The target is a response regulator from Dyadobacter sp.

Target sequence: MEKTTICMLIDDDDDEHEIFREALSQTLLPVRCLFAFNCPTAIKLISSDEKSIPEFIFMDWNLGGIQGMDCLNQLNRVIPDNCQLIVYSGLISQQTLDELKQYNYHFFQKTGSIKLLAKELKLIFETASA

Starting nanobody, numbered sequentially along its chain: QVQLQESGGGLVQAGGSLRLSCAASAALSDFKFMGWYRQAPGKERAAAAAALEGGLLLAADSVKGRFTISRDNAKNTVYLQMNSLKPEDTAVYYCAALSIFGDEDPYWGQGTQVTVSS

Modelled complex:
């Protein structure tokens, strides 16, 4: 029986939500994705519904002028151990990459290609559900 | 264009270990994703483990804690360390890689047989 993957995208840009939806559609996998514009909403969604606990959280680094590290730390305190928390963003500095590594956070760079994003998500979710 | 060459397969008793190697003809930094897939007899090919850019390592639930993926950038090689092997791990193991350069299909190796006897 094929398992439905639950994921979340946290991004303050409505266009980024639509890009992610289209990429997920192209994977042809049974994926349920939650969308949040900000960290407080994401935390509320995770905390309020056991059926909404994602296996993967993709979070944009620049959430409305707030540094993403505070959001990452808040999320890390409320997610289960088996949830992968991934910074999913465009170009960031080497200093930011080093900071993410220091705190054991993962980074995945946006490419601007819906097709490539779909391939990447398919590979990630297929690996997780195998 | 890119060549992936697997090695390290073989016959092993249950509880044993093997290390698979996948040598790439290009720098590992050229790939957003490199991973290992396996195809057991009569089954569809399934992901076993993956290494993504940014340090993310994934393993399928069925092998989590037993299989570890790693990289040697100097040798352009990705490894799959397989410990505590079980008969159900018997499969042909394939290396796959996805380029950072956009719409290309994944590159695949030829496969290496792993057989775990009870």
């Amino acid at each position: 029986m094929e398992k439905t993957t639950i994921c979340m995208l946290i991004d303050d840009d409505d266009d980024e939500h639509e890009i992610f939806r289209e990429a997920l559609s192209q994977t042809l996998l049974p994926v349920r994705c939650l969308f949040a514009f900000n960290c407080p909403t994401a935390i509320k969604l995770i905390s309020s519904d056991e059926k909404s606990i994602p296996e993967f959280i993709f979070m944009d680094w620049n959430l409305g002028g707030i540094q993403g590290m505070d959001c990452l730390n808040q999320l890390n305190r409320v997610i289960p151990d088996n949830c992968q928390l991934i910074v999913y963003s465009g170009l960031i500095s080497q200093q930011t990459l080093d900071e993410l590594k220091q705190y054991n956070y993962h980074f995945f760079q946006k490419t601007g290609s819906i097709k490539l994003l779909a391939k990447e998500l398919k590979l990630i979710f297929e690996t997780a559900s195998a | 264009q890119v060549q992936l060459q697997e090695s390290g397969g073989g016959l092993v008793q249950a509880g044993g270990s093997l290390r698979l190697s996948c040598a790439a003809s290009a720098a590992l930094s050229d790939f957003k994703f490199m991973g290992w897939y396996r195809q057991a007899p009569g089954k569809e090919r399934a992901a076993a483990a993956a290494a993504l850019e940014g340090g993310l390592l994934l393993a399928a639930d069925s092998v989590k804690g037993r299989f570890t993926i790693s990289r040697d950038n100097a040798k352009n090689t990705v490894y799959l360390q397989m410990n505590s092997l079980k008969p159900e791990d018997t499969a042909v193991y394939y290396c796959a890689a996805l380029s950072i350069f956009g719409d290309e299909d994944p590159y695949w190796g030829q496969g290496t047989q792993v057989t775990v006897s009870s």

Every structure and binding effect described here was predicted by computer, not measured.

## G54N

Gly54, in the nanobody's CDR2 loop, grazed target His106 and Phe107. With asparagine there, the variant ranked lower than the starting design. No reliable pose emerged, so contacts could not explain why.

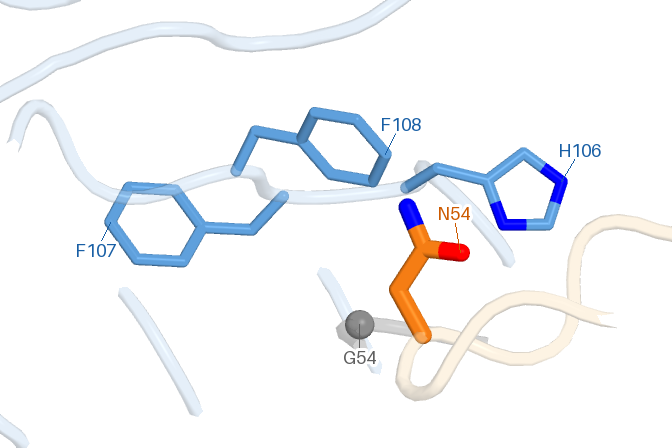
G54N near target His106, Phe107 and Phe108, with the old residue gray, the new orange and the target blue. The close-ups each come from a single predicted structure, whose polar contacts are dashed; the text counts only contacts that most of the models share.

## E53I+L56K+G102R

In CDR2, Glu53 lay against target Phe108 and hydrogen-bonded to the Gln109 backbone, while Leu56 rested on target Ile86 and His106. CDR3's Gly102 skimmed target Leu116 and Lys119. The variant was predicted to bind better and became the incumbent.

The pose shifted: Ile53's backbone hydrogen-bonded to target His106, Lys56 brushed target Gln84, and Arg102 leaned on target Gln109. Framework Tyr37 gained a hydrogen bond to the target's Leu123 backbone. The new seating may have mattered more than any individual side chain.

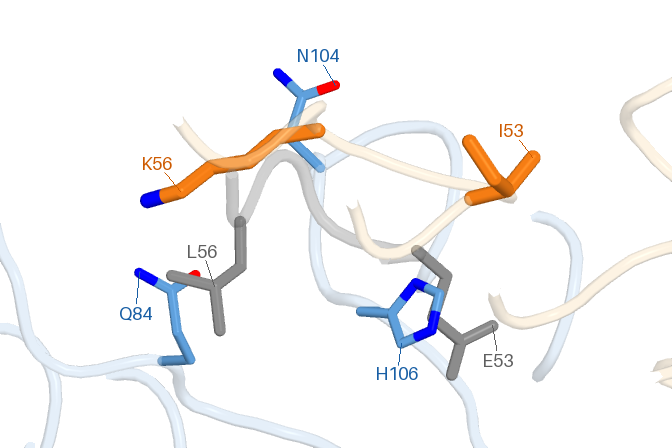
L56K and E53I near target Gln84, Asn104 and His106, with the old binder overlaid on the new pose.

## A50V

Ala50 of CDR2 sat against target Thr127. Valine was predicted to diminish binding sharply and gave no dependable pose. Its branched side chain may have been too bulky for the space.

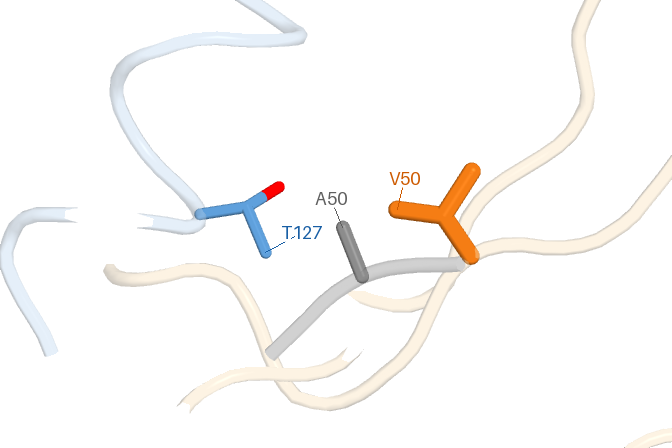
A50V beside target Thr127.

## L58K+I100V

CDR2's Leu58 contacted target Gln84, and CDR3's Ile100 contacted target Phe107. This pair ranked higher and was carried forward.

Lys58 stayed against target Gln84 and added a hydrogen bond to the Asp81 backbone, while Val100 only grazed target Gln109. Framework Arg45 gained a salt bridge to target Glu126. Lysine plausibly suited this polar edge by combining a hydrocarbon stem with a hydrogen-bonding tip, though its effect was not isolated.

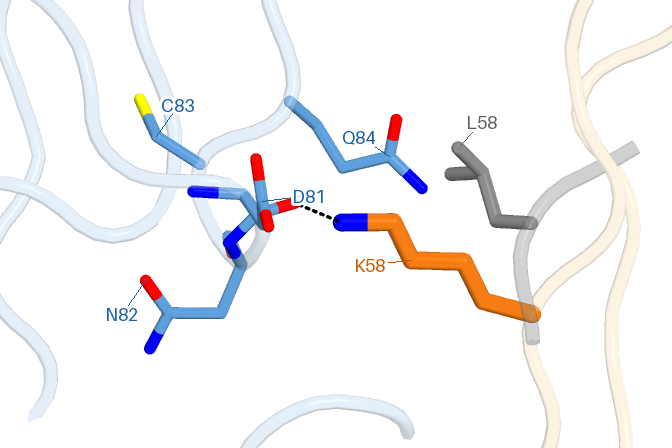
L58K beside the target stretch from Asp81 to Gln84.

## K56H+K58S+L98W

In CDR2, Lys56 lightly touched target Gln84 and His106, and Lys58 engaged target Asp81 and Gln84. CDR3's Leu98 nestled among target Phe108, Glu120 and Leu123. The result was a far poorer predicted binder that could not be placed reliably. Tryptophan may have overfilled its site, or serine may have lacked lysine's reach.

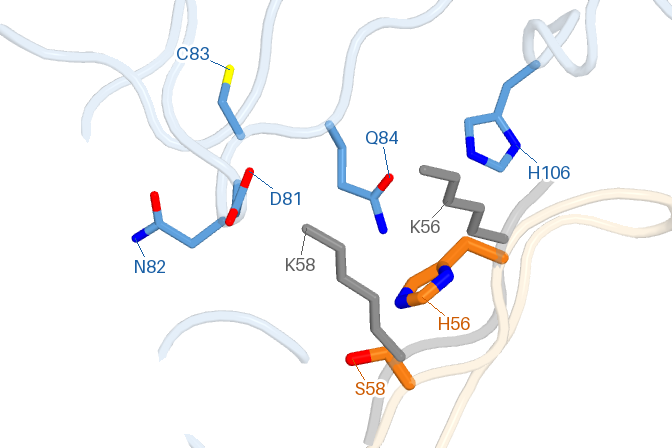
K58S and K56H overlaid on the earlier pose, near target Asp81, Gln84 and His106.

## G54N+L57P

Within CDR2, Gly54 skimmed target Asn104, Tyr105 and His106, while Leu57 had no persistent target contact. Together the substitutions were predicted to boost binding, and both were kept.

Asn54 merely brushed target Asn104 and His106, and Pro57 found no lasting partner. Framework Tyr37 and Ala47 gained contact with target Glu126, although some other contacts lapsed. G54N alone had ranked lower in the starting design, so proline's backbone restraint or the intervening pose shift may have made the difference.

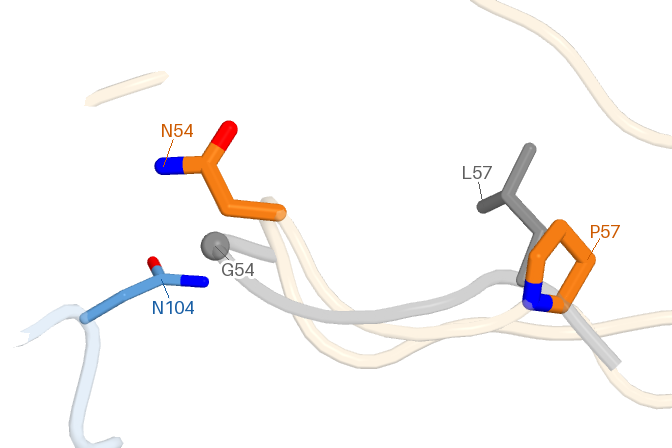
G54N and L57P with target Asn104, the old binder overlaid on the new pose.

## K32Y+F33V+N54L

CDR1's Lys32 lay along target Phe108 and formed a salt bridge with Glu120. Its neighbor Phe33 covered target Leu123 and Ile124, while CDR2's Asn54 grazed target Asn104 and His106. The variant ranked far lower, and its pose was uncertain. Losing the charge pair and shrinking the hydrophobic cover were both plausible causes.

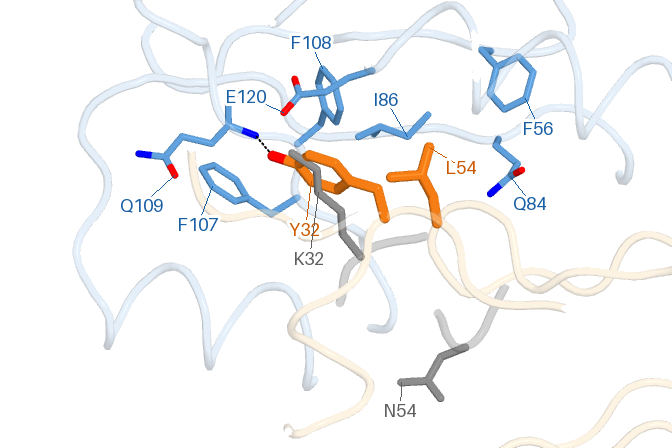
K32Y and N54L with target residues including Phe108 and Glu120.

## N54R

The binder's Asn54 made only glancing contact with target Asn104 and His106. With arginine, the nanobody was predicted to bind much worse.

Arg54 also touched the target only lightly. Elsewhere, binder Lys58 traded its contacts with target Asn82 and Gln84 for a salt bridge to Glu55, and binder Arg102 left target Gln109. The cost therefore seemed indirect.

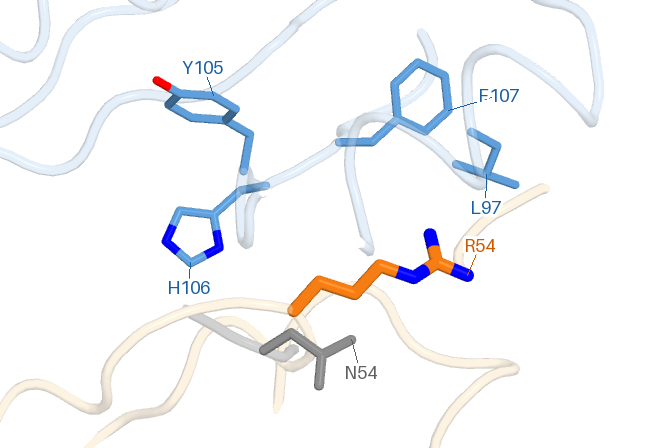
N54R near target Tyr105, His106 and Phe107, with the old binder overlaid on the new pose.

## L52Y+P106M

Leu52 in CDR2 was tucked among target Gln84, Ile86, His106 and Phe108, and Pro106 in CDR3 rested on target Lys119 and Leu123. These substitutions made a much poorer predicted binder, without a trustworthy pose. Either larger side chain could have disturbed a close fit.

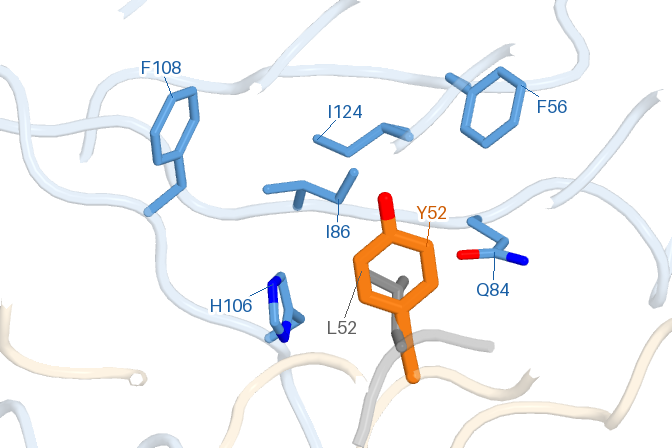
L52Y amid target residues including Ile86, His106 and Phe108.

## I53S+K56F+R102G

In CDR2, Ile53's backbone hydrogen-bonded to target His106, and Lys56 skimmed target Asp81 and Gln84. CDR3's Arg102 lay on target Gln109 and hydrogen-bonded to the Lys110 backbone. The combination ranked far below the incumbent.

Ser53 hydrogen-bonded to target His106 and Phe56 settled on target Gln84, but Gly102 scarcely reached target Gln109. Binder Lys58 again swapped target Asn82 and Gln84 for Glu55. Losing arginine's reach may have contributed.

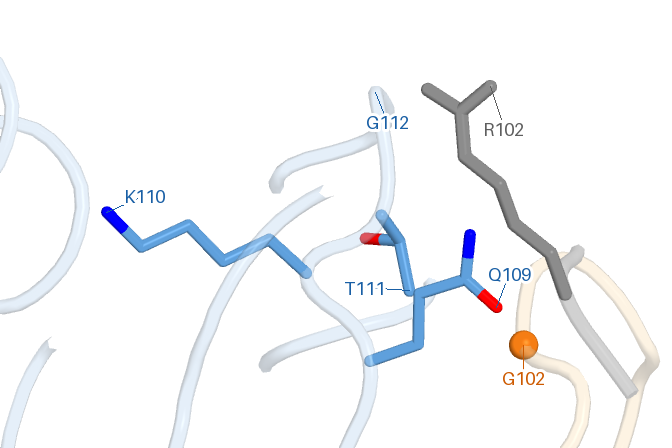
R102G beside the target stretch from Gln109 to Gly112.

## M34V

Met34 in CDR1 had no sustained contact with the target. Valine gave a better predicted binder, which became the incumbent. Val34 made no steady contact either, so the interface offered no explanation. It may have altered the packing that supports CDR1.

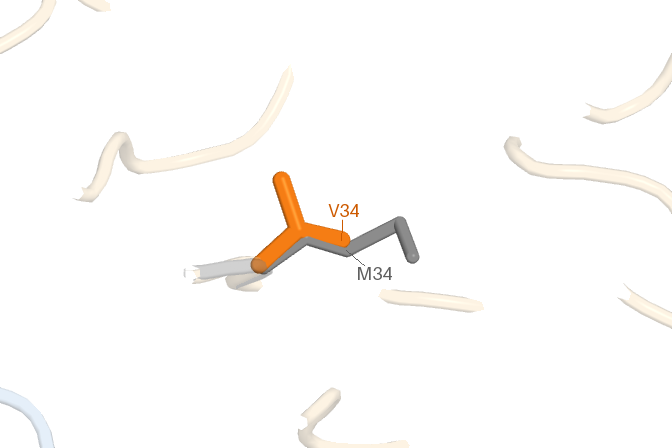
M34V, with no target residue close enough to draw.

## F33M+L52W+K58T

Binder Phe33 covered target Leu123 and Ile124. In CDR2, Leu52 sat among target Gln84, Ile86, His106 and Phe108, and Lys58 held the target's Asn82 backbone and Gln84. Replacing all three was predicted to diminish binding greatly.

Trp52 reached target Ile86, His106 and Ile124, but Met33 only brushed target Leu123 and Thr127, and Thr58 grazed the latter. The large ring apparently could not make up for the lost contacts.

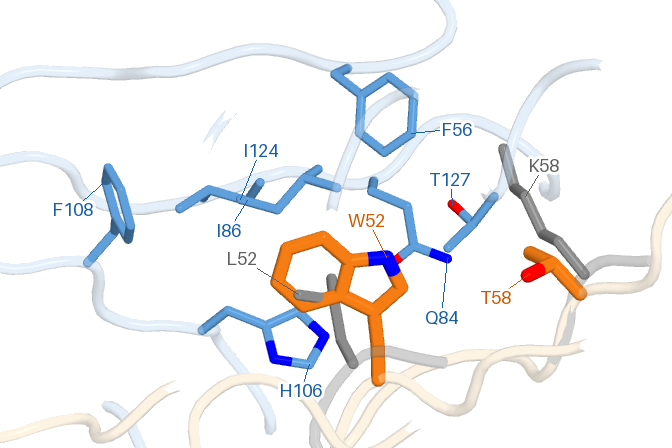
L52W and K58T with target residues including Ile86, His106, Ile124 and Thr127.

## L98V

CDR3's Leu98 pressed against Glu120, Leu123 and Ile124 on a target helix. The valine variant ranked much lower and had no well-defined pose. Valine is also hydrophobic but shorter, which suggested that reach mattered here.

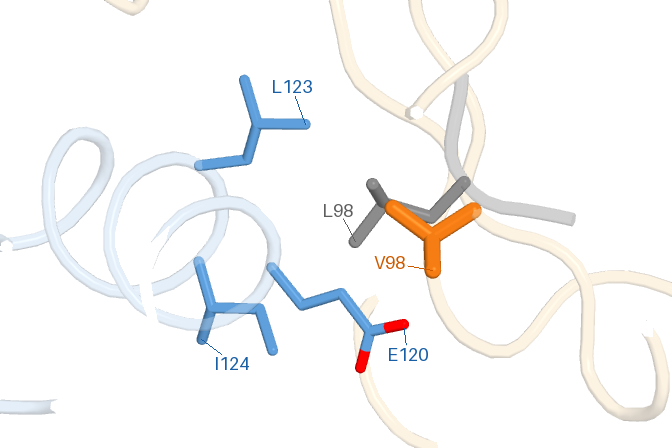
L98V facing target Glu120, Leu123 and Ile124.

## L52E+R102H

Binder Leu52 occupied the patch around target Ile86 and Phe108, while binder Arg102 leaned on target Gln109. This variant was predicted to bind far worse.

His102 kept the contact with target Gln109, but Glu52 had no stable partner. The likelier cause was glutamate, since burying a charge against a largely hydrophobic surface is costly.

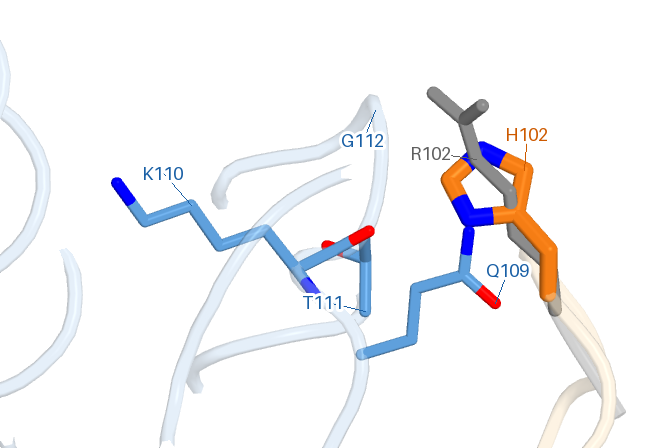
R102H near target Gln109, Lys110, Thr111 and Gly112.

## K32I+I53T+D103L

Binder Lys32 engaged target Phe108 and Glu120, and the backbone of binder Ile53 hydrogen-bonded to target His106. CDR3's Asp103 hydrogen-bonded to the target's Gly112 backbone. A far poorer predicted binder resulted, with no reliable placement. Isoleucine and leucine side chains cannot form salt bridges or hydrogen bonds, which may account for the drop.

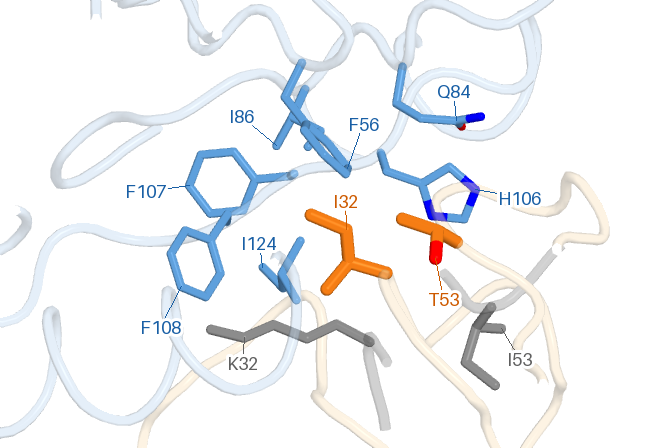
K32I and I53T with target residues including His106 and Phe108.

## F33Y+G55F

Phe33 in CDR1 rested on target Leu123 and Ile124, and Gly55 in CDR2 skimmed target Gln84 and His106. Against the incumbent, the pair ranked far lower.

Tyr33 preserved the helix contacts, while Phe55 met target Gln84 and hydrogen-bonded through its backbone to target His106. Binder Leu52, however, lost those same partners, and framework Tyr37 lost target Glu126. The added ring may have displaced more useful packing, though tyrosine's hydroxyl could also have been costly.

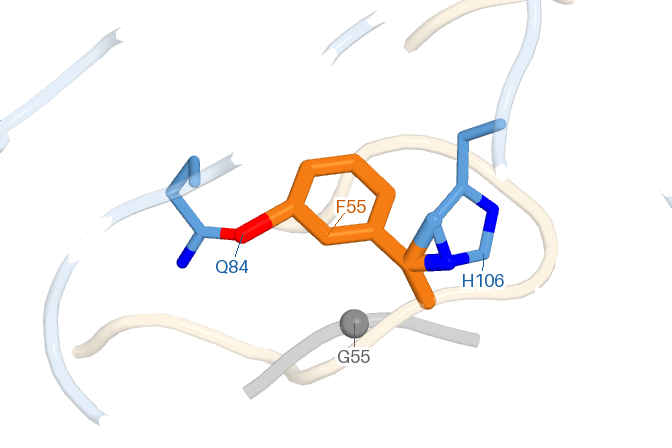
G55F beside target Gln84 and His106.

## What this target wants

The best design carried M34V+E53I+G54N+L56K+L57P+L58K+I100V+G102R. It ranked far higher than the start and had a confidently predicted interface.

Final sequence: QVQLQESGGGLVQAGGSLRLSCAASAALSDFKFVGWYRQAPGKERAAAAAALINGKPKAADSVKGRFTISRDNAKNTVYLQMNSLKPEDTAVYYCAALSVFRDEDPYWGQGTQVTVSS

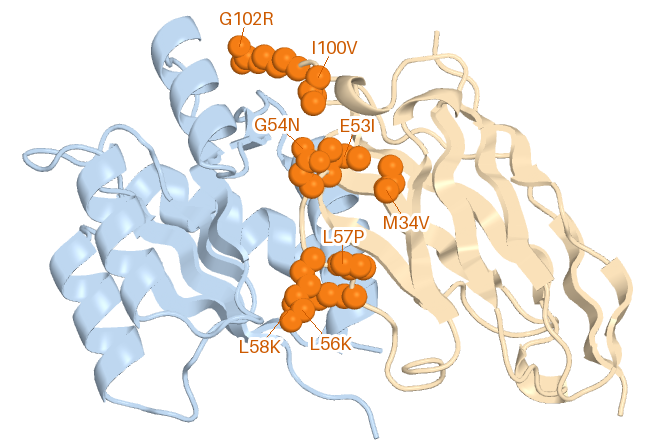
The final complex, with the target pale blue, the binder pale orange and side chains that differ from the start as orange spheres.

The predictions favored hydrophobic side chains of well-matched size at the center: binder Phe33 and Leu98 on the target helix at Leu123 and Ile124, and binder Leu52 on the target strands at Ile86 and Phe108. The binder's Tyr37, Ala47, Pro106 and Trp108 extended the cover of that helix.

Around this center, they favored polar partners. Binder Lys32, Arg45 and Asp105 formed salt bridges with target Glu120, Glu126 and Lys119, respectively. The binder's long Lys58 and Arg102 reached target Gln84 and Gln109, while its Lys58, Asp61 and Asp103 hydrogen-bonded to the target backbone.

Single substitutions in the binder argued against enlarging Ala50, shortening Leu98 or placing arginine at 54. Combined ones argued, less specifically, against a charge or large ring at 52, replacing Phe33, adding a ring at 55, or removing the charges at 32, 58, 102 and 103.